# Fitting a nanobody to a STAS domain

An arginine projects from a helix of the target, a STAS domain-containing protein from the Terrabacteria group, and all three binding loops of the starting nanobody reach it. Around it lie nonpolar helical surfaces and polar loops. Every structure and outcome here is computed, so even a plausible effect on binding remains unmeasured.

Target sequence: MNTTVDLSTPGVPVVALDGELDASNYRALIALGQQLYADGARRLVLDMSALSYMASSGIVALHSLALVFGGHEPPDPEAGWQAIHEVSTDVAQGGPVDHLRLVSPGPAVARTLERTGLTGMLPVFESREAALAG

Starting nanobody: QVQLQESGGGLVQAGGSLRLSCAASGSSFIVLEMGWYRQAPGKLRELVAAITLFGITKYADSVKGRFTISRDNAKNTVYLQMNSLKAEDTAVYYCNADAKKEYDEDEYWGQGTQVTVSS

The two are predicted to dock like this:
């Protein structure tokens, strides 16, 4: 998976995901989000328009990014599959959030987001412009 | 491999209550959606209730207001609280789960548990 970071909008980085989000790269995405937060960002936009597939570890990454940008500690990424079970444990703490915004997930990724219930918790936008406007 | 274990069925009087539970076990998986279907003799299997990983619920119209689905993600367990039971609720109740591994997603079914509502 290739990632690009657009910092044109002050305080709101846009991270574009190109390819497949899976166990080989999900930790790097979490680390990128942690670095962006440490650098002062308080809202993250994920452009998923070129994301062709999202594995179960991608669900961990999205949940962890929501926690990071909410000012919380994410699950330990070194726990491997145990981190995935920890995401399942922390779900009851979730509510609607606005500090992680998703853009243009394709049909397969959108189905996964719906079946997890993430579409009810993380706002999904049709474009970067829409995600940055509010 | 994911396995589903149901419990909590039985015989109950009309107007009574039962609580079903279903635990998913296995390794290296996330359960996306869990729920309950039921099948009465001579009828098609129908959705009763389902709940997503992050807690979004859906219910059949025939059970809204009487049944409540909930989920304990630490235990990978779903519960169905069934109140104000009617004779029409008599059926075999099947646990259903969609589980996602890293590169694989499959649907799983329990063996079923009988719920019988007597008048």
């Amino acid at each position: 998976m290739n990632t690009t970071v657009d910092l044109s909008t002050p305080g709101v980085p846009v991270v574009a995901l190109d390819g497949e989000l899976d166990a080989s790269n999900y930790r790097a995405l979490i680390a990128l989000g942690q670095q962006l937060y440490a650098d002062g960002a308080r809202r993250l936009v994920l452009d998923m328009s070129a994301l062709s597939y999202m594995a179960s570890s991608g669900i961990v990454a999205l949940h962890s990014l929501a926690l990071v940008f909410g000012g919380h500690e994410p699950p330990d990424p070194e726990a491997g599959w145990q981190a995935i079970h920890e995401v399942s444990t922390d779900v009851a703490q979730g509510g609607p959030v606005d500090h992680l915004r998703l853009v243009s997930p394709g049909p397969a990724v959108a189905r996964t987001l719906e079946r997890t219930g993430l579409t009810g918790m993380l706002p999904v936008f049709e474009s970067r412009e829409a995600a940055l406007a509010g | 491999q994911v396995q589903l274990q149901e419990s909590g069925g039985g015989l109950v009087q009309a107007g009574g209550s039962l609580r079903l539970s279903c635990a998913a076990s296995g390794s290296s998986f996330i359960v996306l959606e869990m729920g309950w279907y039921r099948q009465a003799p001579g009828k098609l299997r129908e959705l009763v209730a389902a709940i997503t990983l992050f807690g979004i619920t859906k219910y059949a119209d025939s059970v809204k207001g009487r049944f409540t689905i909930s989920r304990d993600n630490a235990k990978n367990t779903v519960y169905l609280q069934m109140n104000s039971l009617k004779a029409e609720d008599t059926a075999v109740y099947y646990c259903n789960a969609d589980a996602k591994k890293e590169y694989d997603e499959d649907e799983y079914w329990g063996q079923g548990t009988q719920v019988t509502v007597s008048s």

Positions run sequentially along each chain, without antibody numbering. All swaps are in the nanobody. Each mutant is compared with the working design, the best so far, and is set aside unless it takes over that role.

## The CDR2 and CDR3 tips

The first mutant has L to I at position 53 and E to K at position 102. The leucine rests on target S88 and T116, while the glutamate hydrogen-bonds to target S56, S57 and the backbone of A23. The mutant ranks far worse, and no reliable complex emerges. Lysine cannot accept hydrogen bonds as glutamate does, a likely cause, although the isoleucine may contribute.

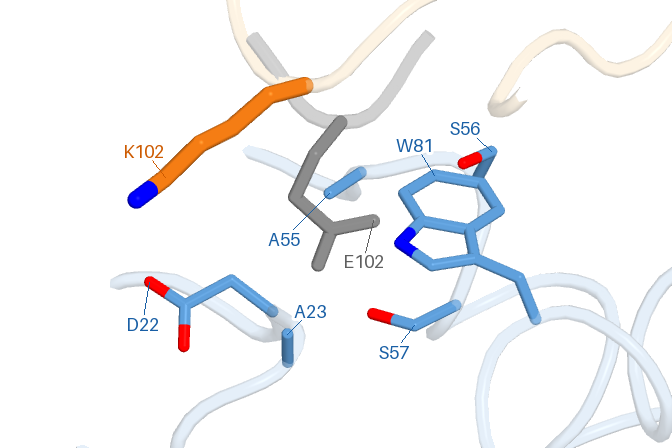
E to K at position 102, laid onto the earlier pose near target A23, S56 and S57, with the old side chain gray, the new one orange and target residues blue. These views use one predicted model apiece and draw its polar contacts as dashes; some don't hold up in repeat predictions, and the text doesn't count them.

Next come F to H at position 54 and D to V at position 104. The phenylalanine lies among target I59, H63, V91, T116, L118 and M121; the aspartate only grazes target Y53. By the model, this mutant is far less likely to bind. Its placement is uncertain, but a smaller, polar ring plausibly suits that largely nonpolar pocket poorly.

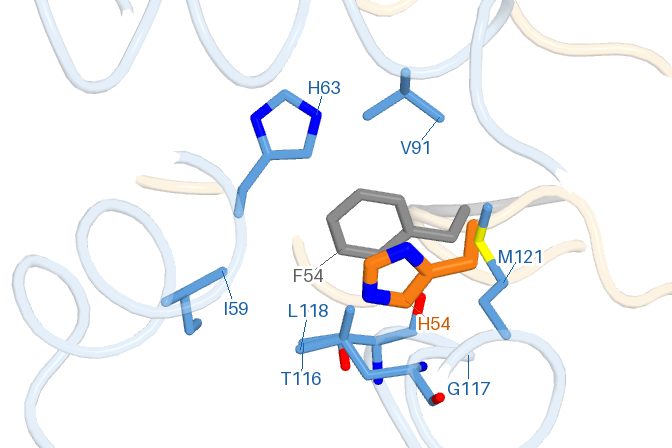
F to H at position 54, laid onto the earlier pose among target I59, H63, L118 and M121.

Within CDR3, K to L at position 100 accompanies Y to M at position 103. The lysine hydrogen-bonds to target Y53 and lies along A55, S56 and T112, while the tyrosine brushes target D22 and Y53. The pair underperforms in silico, with no dependable pose. Both swaps remove polar groups beside polar loops, and either could be responsible.

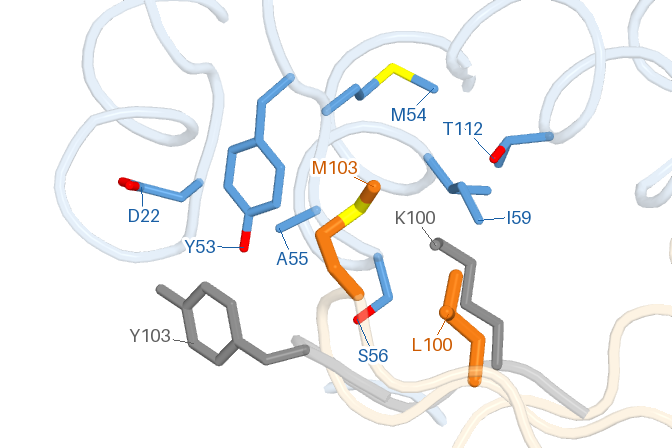
K to L at position 100 and Y to M at position 103, near target D22, Y53 and A55.

Another mutant combines F to Y at position 54, in the nonpolar pocket, with K to M at position 100, beside target Y53. It ranks about level with the working design, which stays. The tyrosine keeps contact with target L118 and M121 and hydrogen-bonds to H63. Methionine loses the lysine's hydrogen bond but preserves its packing. Both swaps may be tolerated, or a gain may offset a loss.

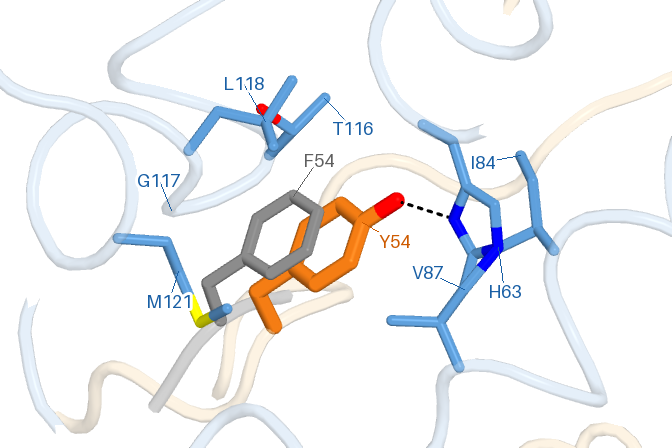
F to Y at position 54, with target H63, V87, L118 and M121.

## CDR1 and CDR2 against the helices

S to D at position 28 replaces a serine touching target W81, and F to D at position 54 replaces the ring in the pocket. The result ranks far worse and cannot be placed with confidence. Burying a short, charged side chain beside target L118 and M121 is probably costly, though the first swap's share is unknown.

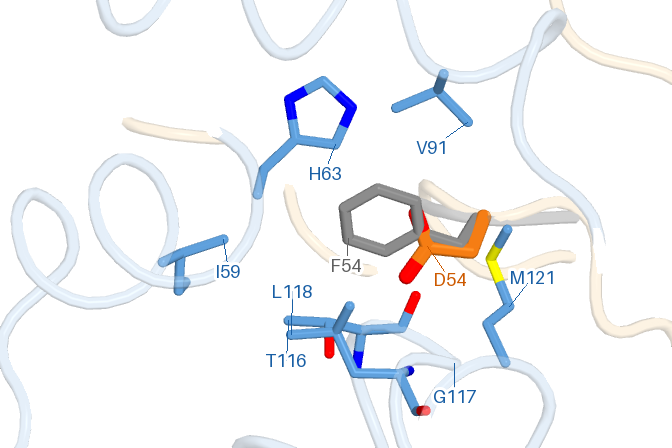
F to D at position 54, laid onto the earlier pose beside target I59, L118 and M121.

Two neighbors of target R115 change through L to F at position 32 and T to G at position 52. Both old residues lean on the arginine, and the threonine also hydrogen-bonds to the backbone of target T116. This mutant underperforms badly in silico, leaving no trustworthy pose. Glycine gives up the threonine's hydroxyl and packing, while the rigid phenyl ring may fit awkwardly.

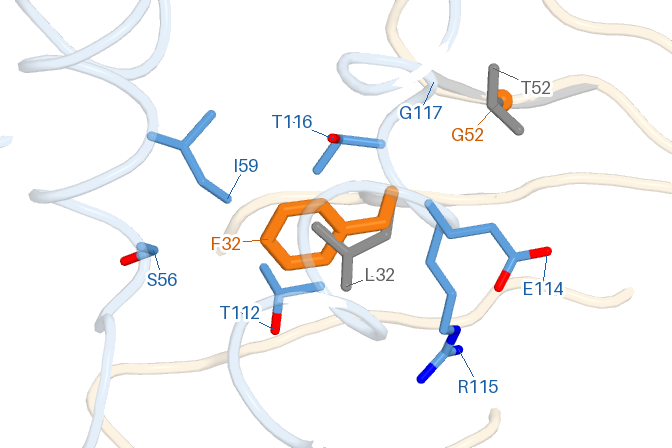
L to F at position 32 and T to G at position 52, laid onto the earlier pose near target R115, T116 and G117.

In CDR1, I to T at position 30 is paired with L to V at position 32. The isoleucine contacts target S56 and I84, and the leucine contacts R115. The model finds this mutant less likely to bind and settles on no clear arrangement. Both side chains shrink, so they may no longer reach the helices.

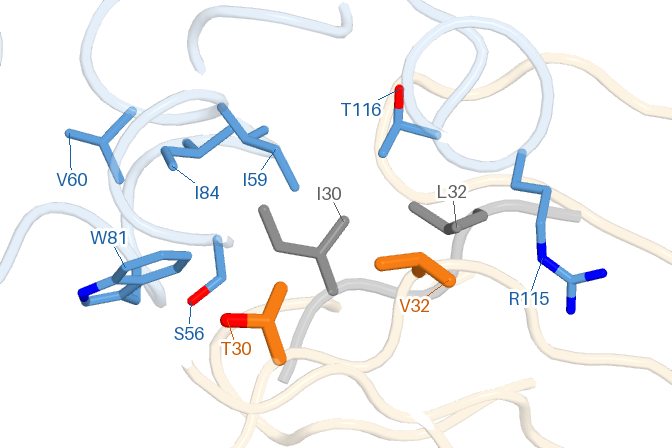
I to T at position 30 and L to V at position 32, with target S56, I84 and R115.

S to L at position 28, against target W81, comes with T to A at position 52, against target R115 through G117. The mutant ranks worse, and its pose is doubtful. Alanine, like glycine, lacks a hydroxyl for the target backbone, which may explain both results, but neither swap is tested alone.

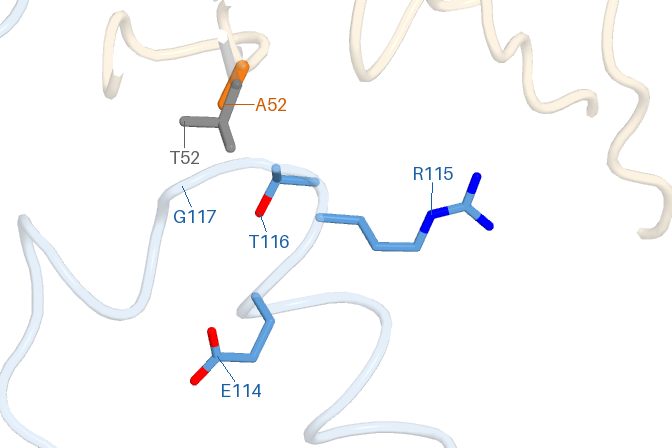
T to A at position 52, beside target R115, T116 and G117.

F to Y at position 54 returns to the pocket, now with D to Y at position 104, where the aspartate scarcely meets target Y53. This mutant outperforms the working design in silico and replaces it. Nanobody Y54 retains the packing on target L118 and M121, while Y104 makes no lasting contact. Nearby, nanobody E102 gains backbone hydrogen bonds with target S56, and Y103 bonds to target E20. CDR3 may sit more favorably, but the credit cannot be divided.

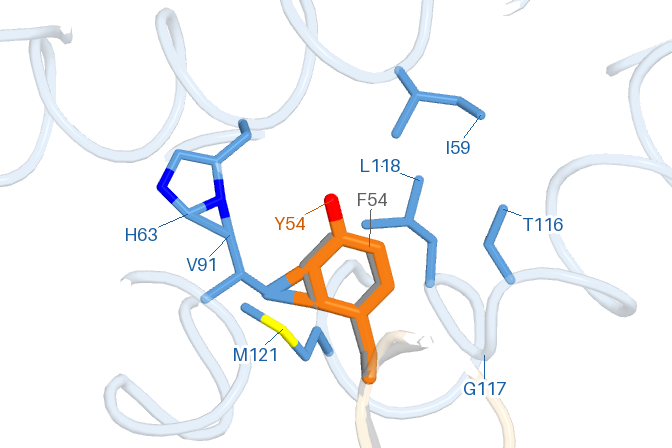
F to Y at position 54, with target V91, T116, L118 and M121.

## Around the target arginine

L to M at position 32 and D to G at position 98 both alter residues touching target R115, the aspartate through a salt bridge. The mutant ranks better and becomes the working design. Methionine reaches target T116 as well as R115, glycine hardly touches the arginine, and the backbone of nanobody V31 gains a hydrogen bond to target H85. A flexible, unbranched chain may fit here better than leucine, valine or phenylalanine. The aspartate's salt bridge appears dispensable in this setting.

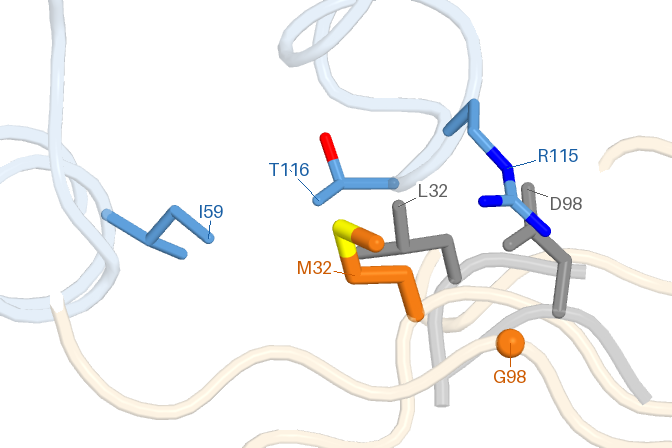
L to M at position 32 and D to G at position 98, near target I59, R115 and T116.

F to Y at position 29 changes a ring that skims target W81 and H85, while K to L at position 100 changes the lysine bonded to target Y53. Binding becomes less likely, by the model. The tyrosine stays peripheral, but leucine loses the hydrogen bond and, of the lysine's partners, keeps only target S56. Since methionine preserved the packing earlier, reach may matter here more than charge.

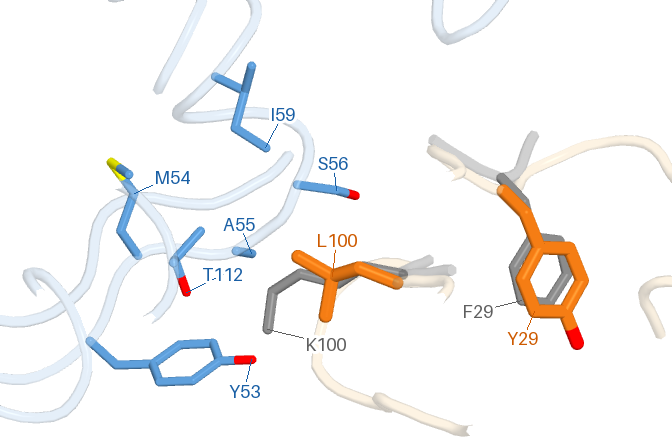
K to L at position 100 and F to Y at position 29, with target Y53, A55 and S56.

S to G at position 28, at the fringe of target W81, joins M to L at position 32, which undoes the methionine lying on target R115 and T116. The mutant underperforms in silico. Leucine loses T116, and a salt bridge that nanobody E33 makes with target R115 in the working design disappears. This supports a role for methionine, although the glycine could also matter.

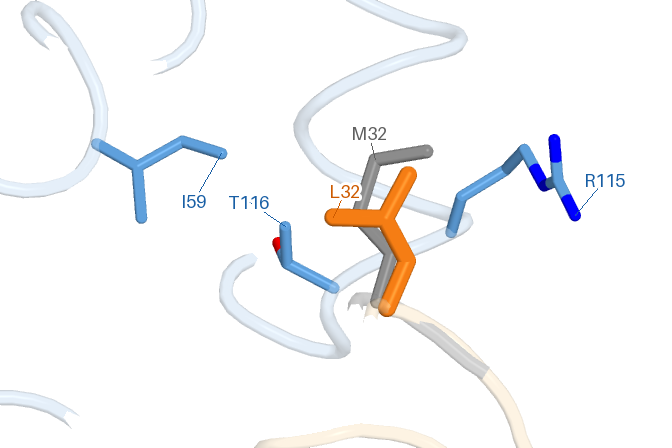
M to L at position 32, beside target I59, R115 and T116.

E to Y at position 33 replaces that partner of target R115, and E to L at position 102 replaces the glutamate bonded to target A23, S56 and S57. The combination ranks far worse, without a credible pose. Leucine, like lysine before it, cannot accept the glutamate's hydrogen bonds, and tyrosine cannot form a salt bridge. Either loss might suffice.

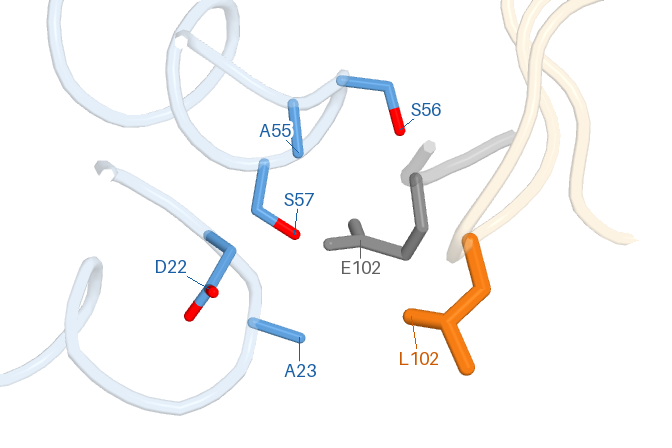
E to L at position 102, laid onto the earlier pose near target A23, S56 and S57.

E to Y at position 33, facing target R115, is then tried with K to R at position 100, facing target Y53. The model rates this mutant far less likely to bind and cannot place it reliably. Suspicion falls on the shared swap at position 33, although arginine's broad tip may also fit poorly.

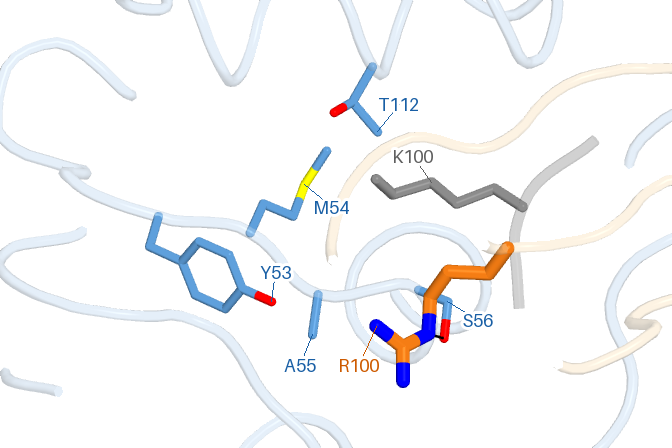
K to R at position 100, near target Y53, A55 and S56.

## The rim of the site

V to I at position 31 accompanies E to D at position 107. The valine's backbone hydrogen-bonds to target H85, and the glutamate forms a salt bridge with target R115. The mutant ranks better, and both swaps enter the working design. Both interactions persist, and nanobody I56 gains contact with target G120. These small differences do not clearly explain the improvement.

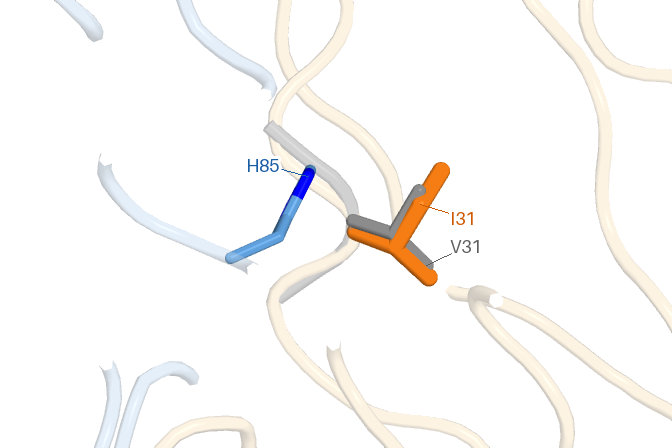
V to I at position 31, beside target H85.

L to I at position 53 is now paired with Y to R at position 103. The leucine touches target S88 and T116; the tyrosine hydrogen-bonds to target E20 and D22 and packs against them, Y53 and A55. In silico, the mutant underperforms. Isoleucine loses S88 and the backbone hydrogen bond to T116, though it touches target H85. Arginine forms salt bridges with both acids but packs only on target Y53. The new charge pairs apparently do not make up for the lost fit.

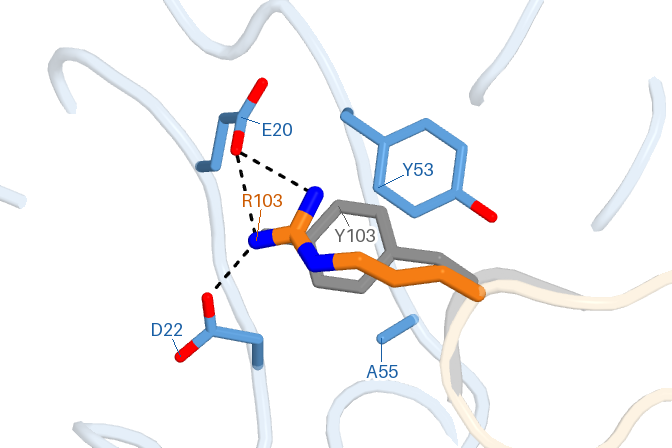
Y to R at position 103, with target E20, D22, Y53 and A55.

E to Q at position 33 neutralizes a partner of target R115, while K to R at position 101 changes a residue barely reaching target S56. This mutant ranks far worse. The pose shifts, neither new residue holds a steady contact, and framework residues N73 and N76 lose their packing on target H85. Glutamine is nearly glutamate's shape, so the missing charge is a likely cause.

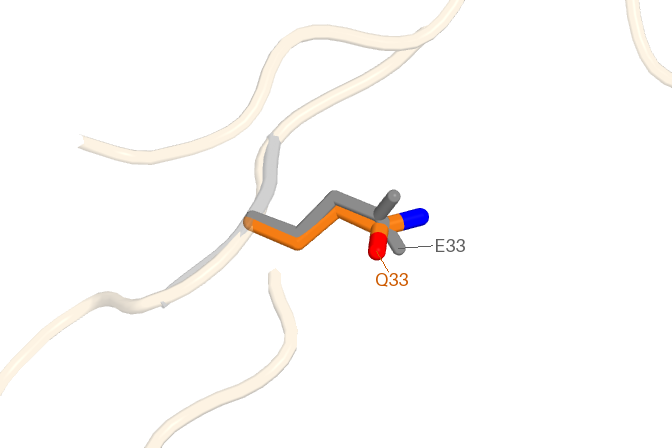
E to Q at position 33, with the old binder laid onto the new pose and no target residue close enough to draw.

F to Y at position 29, near target W81 and H85, is combined with K to R at position 101, near target S56. The ranking is essentially unchanged, and the working design stays. Both new side chains remain at the margins. Their apparent neutrality suggests that the earlier losses in mutants carrying them came from the accompanying swaps at positions 100 and 33.

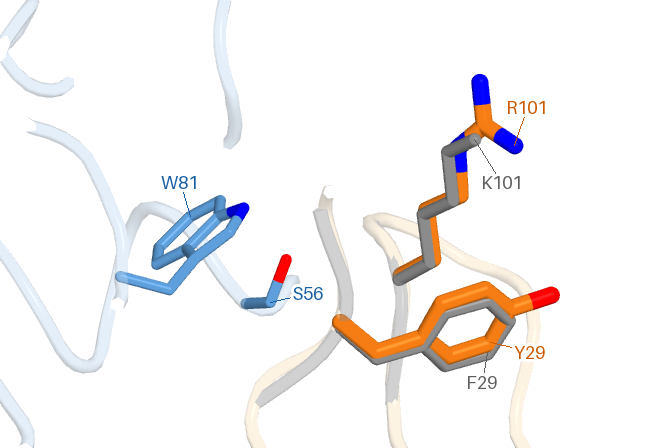
F to Y at position 29 and K to R at position 101, near target S56 and W81.

## What the target favors

The best design carries I31, M32, Y54, G98, Y104 and D107. It ranks far better than the starting nanobody, with a confidently predicted interface.

Final nanobody: QVQLQESGGGLVQAGGSLRLSCAASGSSFIIMEMGWYRQAPGKLRELVAAITLYGITKYADSVKGRFTISRDNAKNTVYLQMNSLKAEDTAVYYCNAGAKKEYYEDDYWGQGTQVTVSS

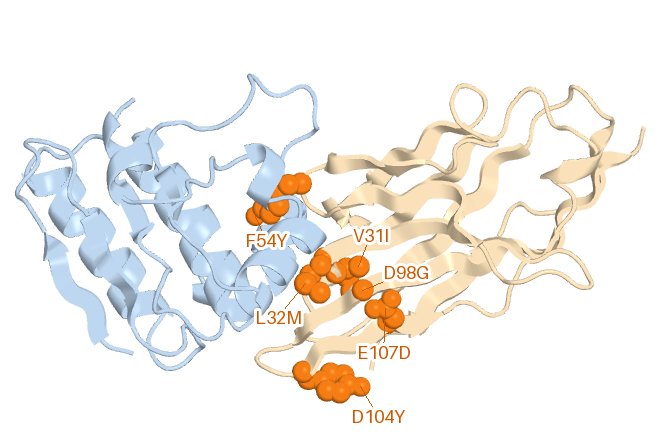
The final complex, with the target pale blue, the nanobody pale orange and the side chains that differ from the start as orange spheres.

The predictions favor acids around target R115, especially nanobody E33, joined by E105 and D107, with a flexible methionine at position 32. In CDR2, they favor T52 and L53 along the backbone of target T116, and phenylalanine or tyrosine at position 54 against target H63, L118 and M121. In CDR3, they favor a long, unbranched side chain at position 100, glutamate at 102 for target A23, S56 and S57, and tyrosine at 103 for target E20, D22 and Y53. Nanobody positions 29 and 101 appear to tolerate conservative swaps.

Because the swaps come in pairs, each warning is an inference. The predictions argue against removing the charge at nanobody position 33 or 102, shrinking position 30 or 52, putting histidine or aspartate at 54, and placing isoleucine at 53 or leucine at 100.